Scientist: Which surface of the target, an acylphosphatase from Limosilactobacillus, does this 76-residue minibinder cover?

The target sequence is: MINYHIKVSGMVQGVGFRWSTYQLAQKLGLTGFVKNLPNGQVYIVVQGPSQAMHKFLQAIKDDSITPYGHIEHYDVTPANLGEYASFKISTDW

The starting binder is: MEFKVSDRLIIRAGIEKLEDGRYRLTLSFKRIRPLSYRGSKGEYRQYINIKLLSDDLAELLEDMRRLIEWAIRSNQ

A model of the two together, with the target as the first chain:
Amino acid sequence: MINYHIKVSGMVQGVGFRWSTYQLAQKLGLTGFVKNLPNGQVYIVVQGPSQAMHKFLQAIKDDSITPYGHIEHYDVTPANLGEYASFKISTDW
Amino acid sequence: MEFKVSDRLIIRAGIEKLEDGRYRLTLSFKRIRPLSYRGSKGEYRQYINIKLLSDDLAELLEDMRRLIEWAIRSNQ
């Protein structure tokens, strides 16, 4: 129903963040995608039931990429991007 | 509203009712975190900004409570 856009900044690329995000989304049954942006940020679109969504948001904020990375900025906003059938790691650059 | 929990954690929170009848939580954490490397002595500033929508105010208040609790416990 409602999607959330999430932009994450810090030492967040090349540290397993997309894989960790994918695994978490799969575990929680959430759909959407995660991808690296050229400016060094990670961009996430996530959709699903609100209980799963809230667990996802809490887990991401726990610096799931330690010890290799850290999150300096984490911005979650609601969106209306349609529906996604699965959660994917996007290869778009 | 802004709450200084410690020198290392500032929380801002607000809920407003939108024209369509839904509620919007706006929640901000400004934190000072240790770098995660073993033996690290460095710190970094962390900014977390969350906007959530719901037609259920009680659900949104519970979300706010859980996120604030997390922010405090994880920053010790």

Colleague: It covers a strand edge and the neighbouring helix. The binder's fourth strand pairs with the backbone of target Glu72, Tyr74 and Val76, its helix lies against target His54, Gln58 and Lys61, and one of its loops reaches target His70. All structures and outcomes here are computed predictions, not laboratory measurements.

Scientist: What happens with Y47Q in the binder's pairing strand and D63E in its helix?

Colleague: Predicted affinity increases, and this becomes the working design. Like the tyrosine, Gln47 pairs with target Glu72 and Tyr74 and rests against His73. Glu63 still touches target His54 but loses the aspartate's hydrogen bond, while binder Ile50 gains contact with target Tyr74. Neither change can be credited alone.

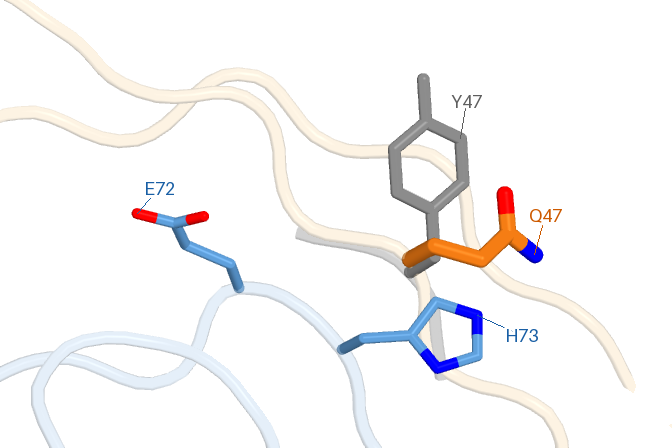
Y47Q near target Glu72 and His73, with the old side chain gray, the new one orange and target residues blue. Here and below, any dashes link polar atoms that lie close in one sampled model; the text follows the consensus of the predictions, so the two can differ.

Scientist: And Y44H, earlier in that strand?

Colleague: It is predicted to impair binding severely. Tyr44 lies against target His70, and with histidine the binder has no reliable placement. The smaller, more polar ring may support that packing poorly.

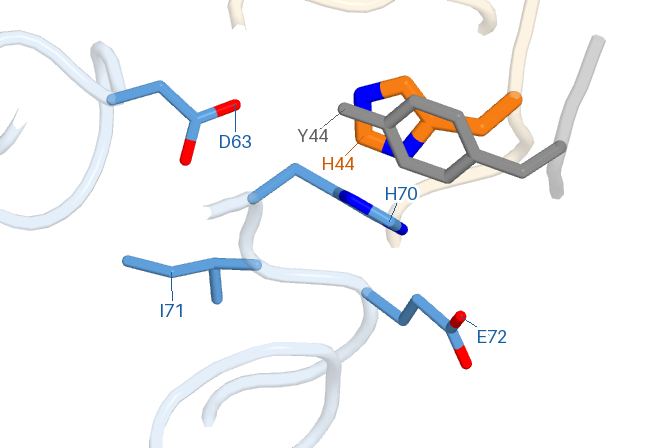
Y44H beside target Asp63, His70, Ile71 and Glu72.

Scientist: What about E63L in the helix?

Colleague: Predicted affinity is about the same, so Glu63 stays. Leucine keeps the contact with target His54 and adds Gln58. Other contacts form, though binder Ile50 leaves target Tyr74. A charge seems unnecessary here.

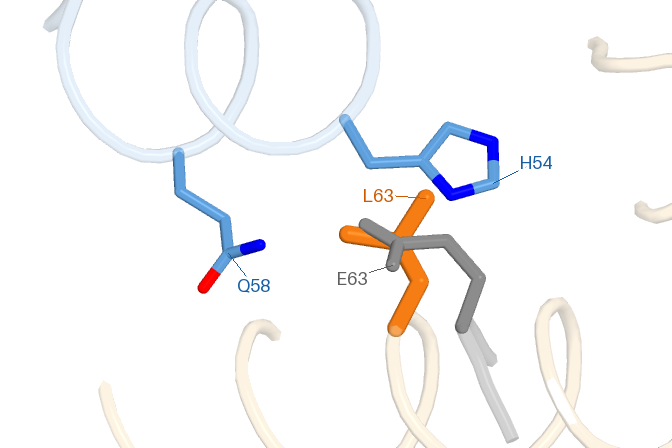
E63L with target His54 and Gln58.

Scientist: How do the strand changes R45H and N49M fare together?

Colleague: The variant is far less likely to bind, by the model, and has no dependable pose. Arg45 only grazes target Glu72, whereas the Asn49 side chain hydrogen-bonds to target His73 and Asp75. Methionine cannot replace those bonds, a plausible cause, although the changes are not separated.

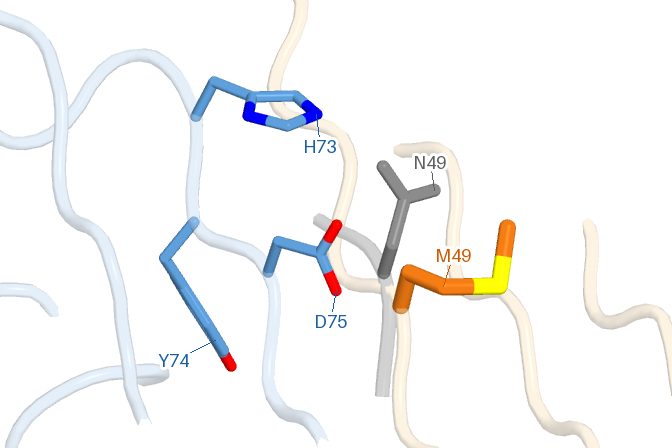
N49M near target His73, Tyr74 and Asp75.

Scientist: Suppose L35Q, in the loop, accompanies Y44H?

Colleague: Predicted affinity decreases sharply. Both original side chains touch target His70, and the more polar pair yields no convincing complex. Y44H alone does similar damage, so this says little about Gln35.

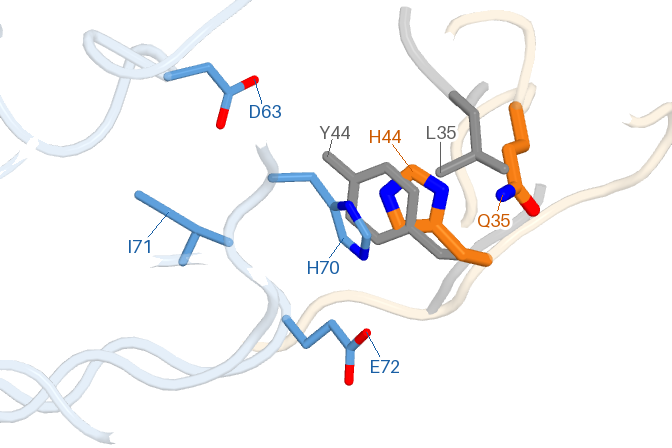
Y44H and L35Q overlaid on the earlier pose, near target Asp63, His70, Ile71 and Glu72.

Scientist: And L35V with Y37N, both in the loop?

Colleague: Together they are predicted to impair binding greatly. Leu35 meets target His70 and Tyr37 brushes target Pro67, but neither smaller replacement holds a steady contact. Hydrogen bonds from binder Leu53 to target Tyr4 and binder Glu59 to target Ser50 also vanish, suggesting that the loop helps seat the whole binder.

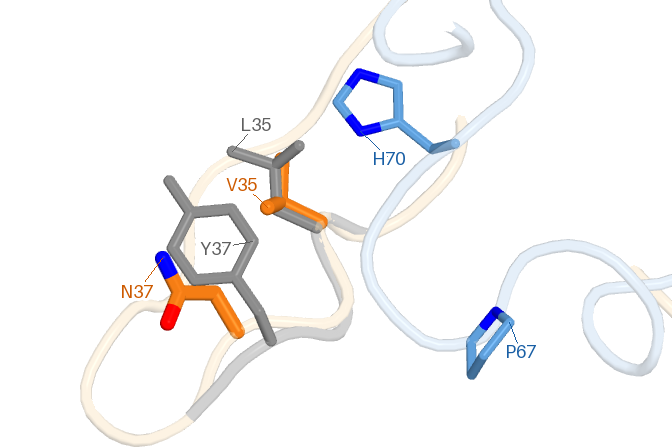
Y37N and L35V beside target Pro67 and His70.

Scientist: What does K51I do in the strand?

Colleague: Predicted affinity decreases. Isoleucine keeps the backbone pairing with target Val76 and adds packing against Thr77 and Pro78. Elsewhere, binder Tyr44 gains a hydrogen bond to target Asp62 and binder Ile50 loses target Tyr74. These contacts do not clearly explain the decline.

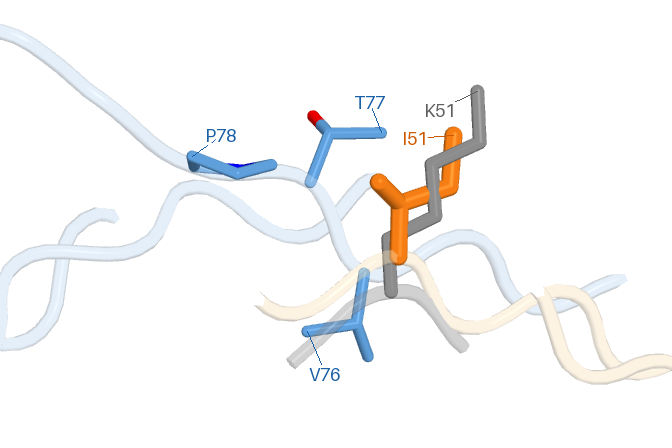
K51I with target Val76, Thr77 and Pro78.

Scientist: And next door, L52F?

Colleague: By the model, that variant is much less likely to bind. Leucine sits against target Tyr4, and phenylalanine also reaches Leu57. Despite other gains, binder Leu53 loses its backbone bond to target Tyr4, and binder Ile50 and Glu59 lose packing. The bulkier ring may push the strand out of position.

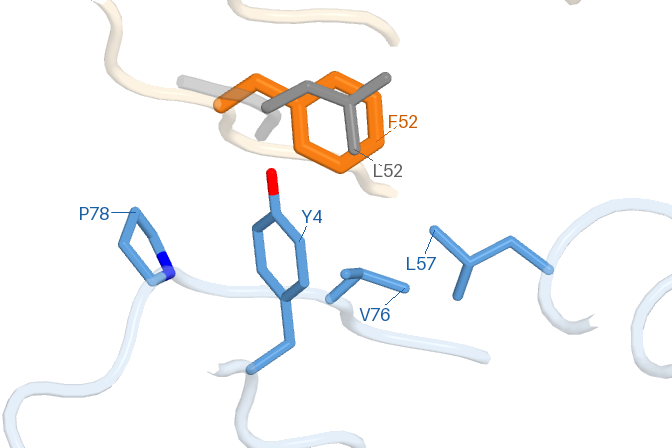
L52F among target Tyr4, Leu57, Val76 and Pro78.

Scientist: What comes of Y44F with N49Q?

Colleague: Predicted affinity decreases steeply, and no trustworthy pose emerges. The binder ring beside target His70 loses its hydroxyl, while the amide that bonds to target His73 and Asp75 moves out by one carbon. Either could be responsible.

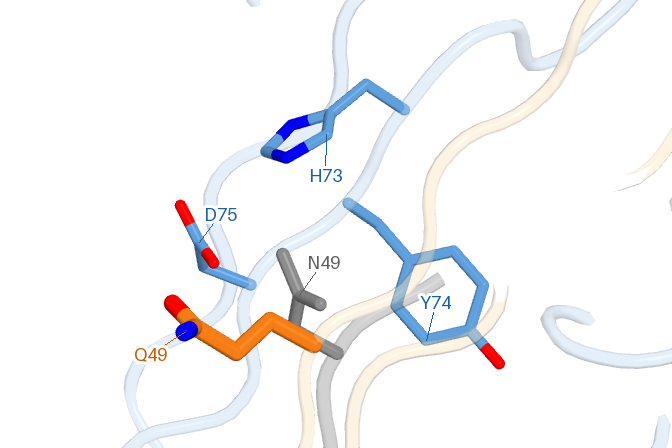
N49Q beside target His73, Tyr74 and Asp75.

Scientist: How about L52Q in the strand with W70D in the helix?

Colleague: The pair is predicted to impair binding heavily. Leu52 rests on target Tyr4 and Trp70 on target Lys61. With polar replacements the binder's position becomes uncertain, perhaps because nonpolar packing surface is removed.

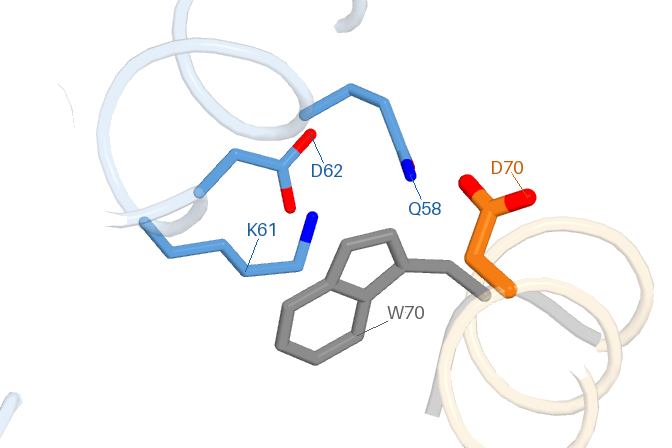
W70D overlaid on the earlier pose, near target Gln58, Lys61 and Asp62.

Scientist: What about N49S alone?

Colleague: It makes the design less likely to bind, by the model. Serine preserves backbone pairing with target Tyr74 and Val76 but loses the side-chain bonds to His73 and Asp75, probably because it is too short. The bond from binder Leu53 to target Tyr4 goes too.

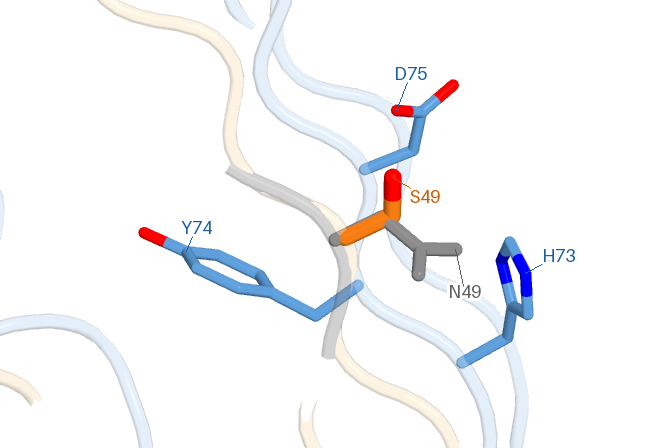
N49S with target His73, Tyr74 and Asp75.

Scientist: And W70E?

Colleague: Predicted affinity decreases greatly. Tryptophan offers target Lys61 a broad ring, whereas glutamate touches Gln58 and sits near the target's negative Asp62. Lost packing and charge repulsion probably both contribute. Binder Ile50 also leaves target Tyr74, and the backbone bond to target Tyr4 breaks.

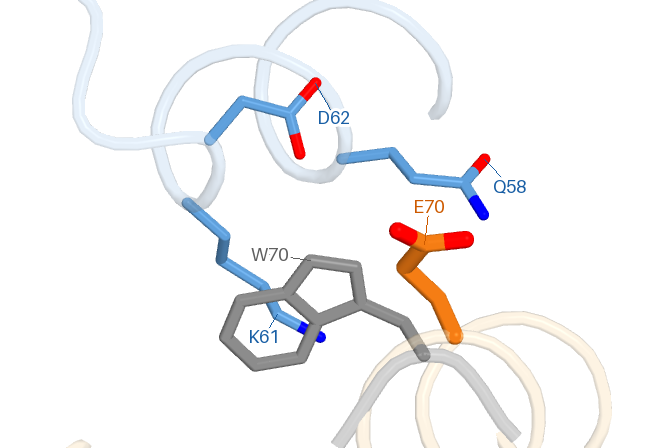
W70E near target Gln58, Lys61 and Asp62.

Scientist: What if K51E is combined with W70D?

Colleague: That is predicted to impair binding markedly. Glu51 stays paired with target Val76 and adds Pro78, while Asp70 gives up target Lys61 for a hydrogen bond to Gln58. The bond to target Tyr4 is lost amid other rearrangements. This resembles W70E, though Glu51 may share the blame.

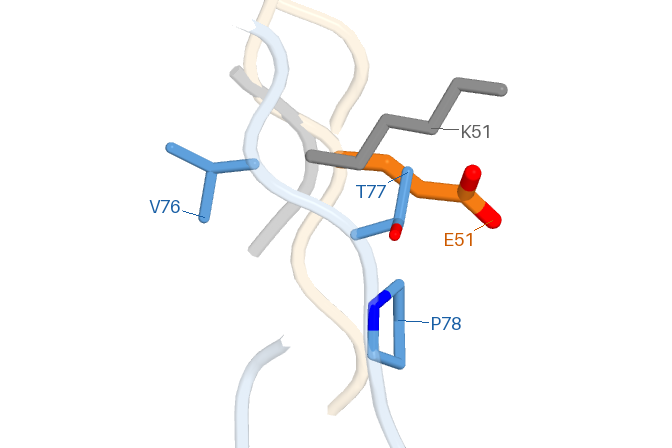
K51E beside target Val76, Thr77 and Pro78.

Scientist: And L52F with the helix change L67D?

Colleague: The model rates it far less likely to bind. Leu67 only skims target Gln58 and Lys61, and aspartate forms a salt bridge with that lysine. Phe52 still touches target Tyr4, but hydrogen bonds to target Tyr4 and Ser50 disappear. L52F is very damaging alone, so the aspartate's own effect is unclear.

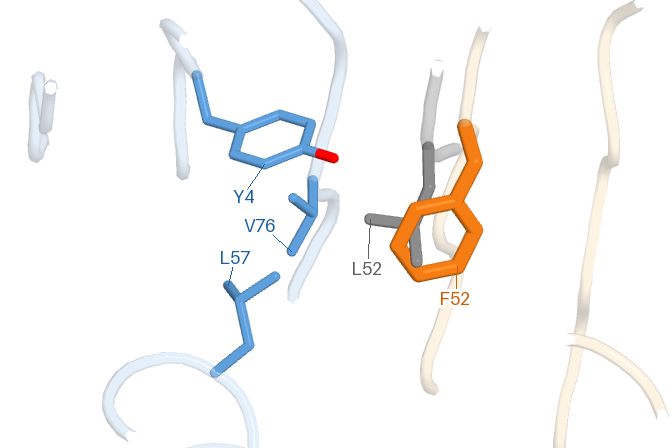
L52F with target Tyr4, Leu57 and Val76.

Scientist: What does L53I do, further along the strand?

Colleague: Predicted affinity is essentially unchanged, and Leu53 stays. Both residues bond to target Tyr4 through the backbone and lean on Pro78, so these similarly sized nonpolar side chains seem interchangeable.

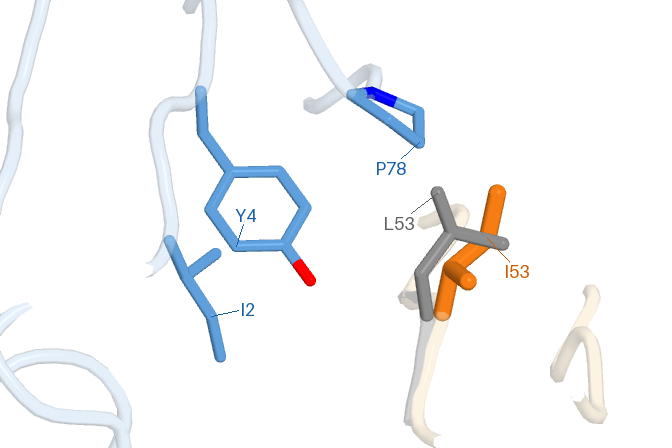
L53I near target Ile2, Tyr4 and Pro78.

Scientist: How about L67Q in the helix?

Colleague: It is predicted to improve binding, and joins Y47Q and D63E in the working design. Where leucine hardly reaches target Gln58 and Lys61, glutamine hydrogen-bonds to both, and binder Ile48 now also meets that lysine. Fuller engagement of the target helix probably explains the gain.

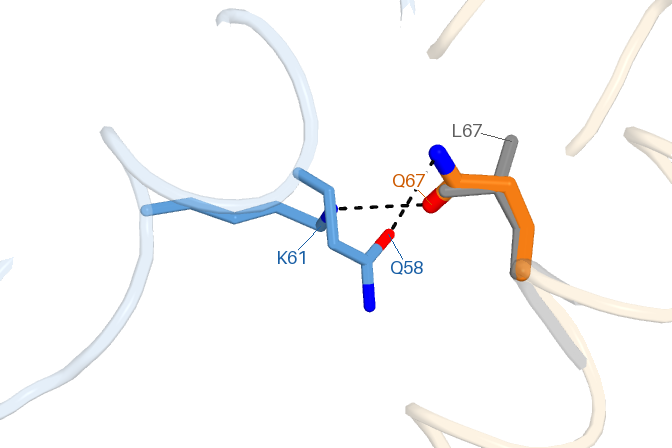
L67Q with target Gln58 and Lys61.

Scientist: And Q46H in the strand?

Colleague: Predicted affinity decreases drastically, leaving no credible pose. Gln46 hydrogen-bonds to the backbone of target Ile71, and a rigid histidine ring may be unable to match the flexible amide's reach and angle.

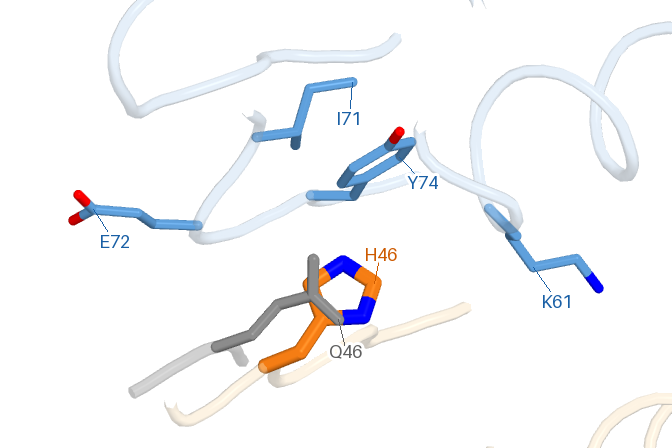
Q46H among target Lys61, Ile71, Glu72 and Tyr74.

Scientist: What happens with Q67F?

Colleague: Predicted affinity holds roughly level, so Gln67 remains. Phenylalanine trades the hydrogen bonds for packing against target Leu57, Gln58 and Lys61, while binder Ile48 loses target Lys61 and binder Trp70 loses target Gln58. Apparently either chemistry serves here if it engages the helix well.

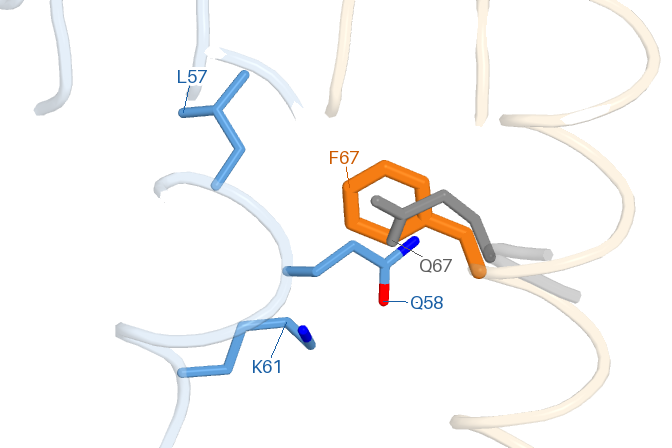
Q67F beside target Leu57, Gln58 and Lys61.

Scientist: And N49L?

Colleague: That change is predicted to impair binding. Leucine retains backbone pairing with target Tyr74 and Val76 but cannot hydrogen-bond to Asp75. Since it is close to asparagine in size, the polar amide seems to be what matters.

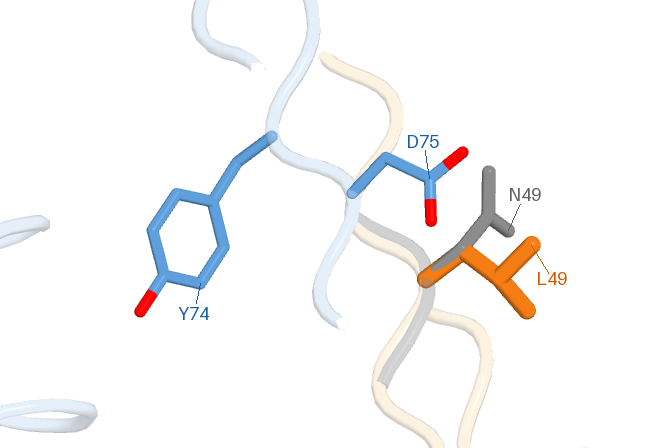
N49L near target Tyr74 and Asp75.

Scientist: Which design is best overall?

Colleague: The working design carrying Y47Q, D63E and L67Q. By the model, it is far more likely to bind than the starting binder, and its interface is predicted with confidence.

Its sequence is: MEFKVSDRLIIRAGIEKLEDGRYRLTLSFKRIRPLSYRGSKGEYRQQINIKLLSDDLAELLEEMRRQIEWAIRSNQ

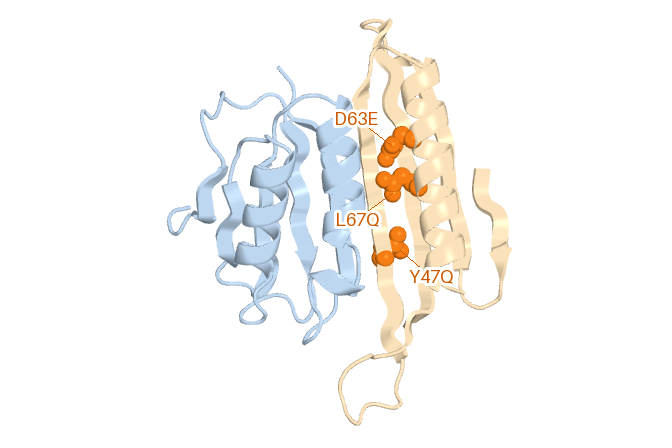
The final complex, with the target pale blue, the binder pale orange and side chains that differ from the start as orange spheres.

Scientist: So what does this target want from a binder?

Colleague: The predictions favor a strand whose positions 47, 49 and 51 pair with target Glu72, Tyr74 and Val76, with a backbone bond from position 53 to target Tyr4. Along it they favor amides of the proper length, Gln46 for the target's Ile71 backbone and Asn49 for its Asp75, then leucine at 52 and leucine or isoleucine at 53.

Binder Leu35, Tyr37 and Tyr44 gather around target His70, and binder Arg33 forms a salt bridge with target Asp63. On the binder helix, the predictions favor Trp70 against target Lys61 and glutamine or phenylalanine at 67, while 63 accepts glutamate or leucine.

They argue against histidine at binder positions 44 or 46, shrinking 35 and 37 together, replacing Asn49, isoleucine at 51, phenylalanine at 52 and an acid at 70. Extra packing alone does not assure higher predicted affinity, especially when the strand's existing contacts are lost.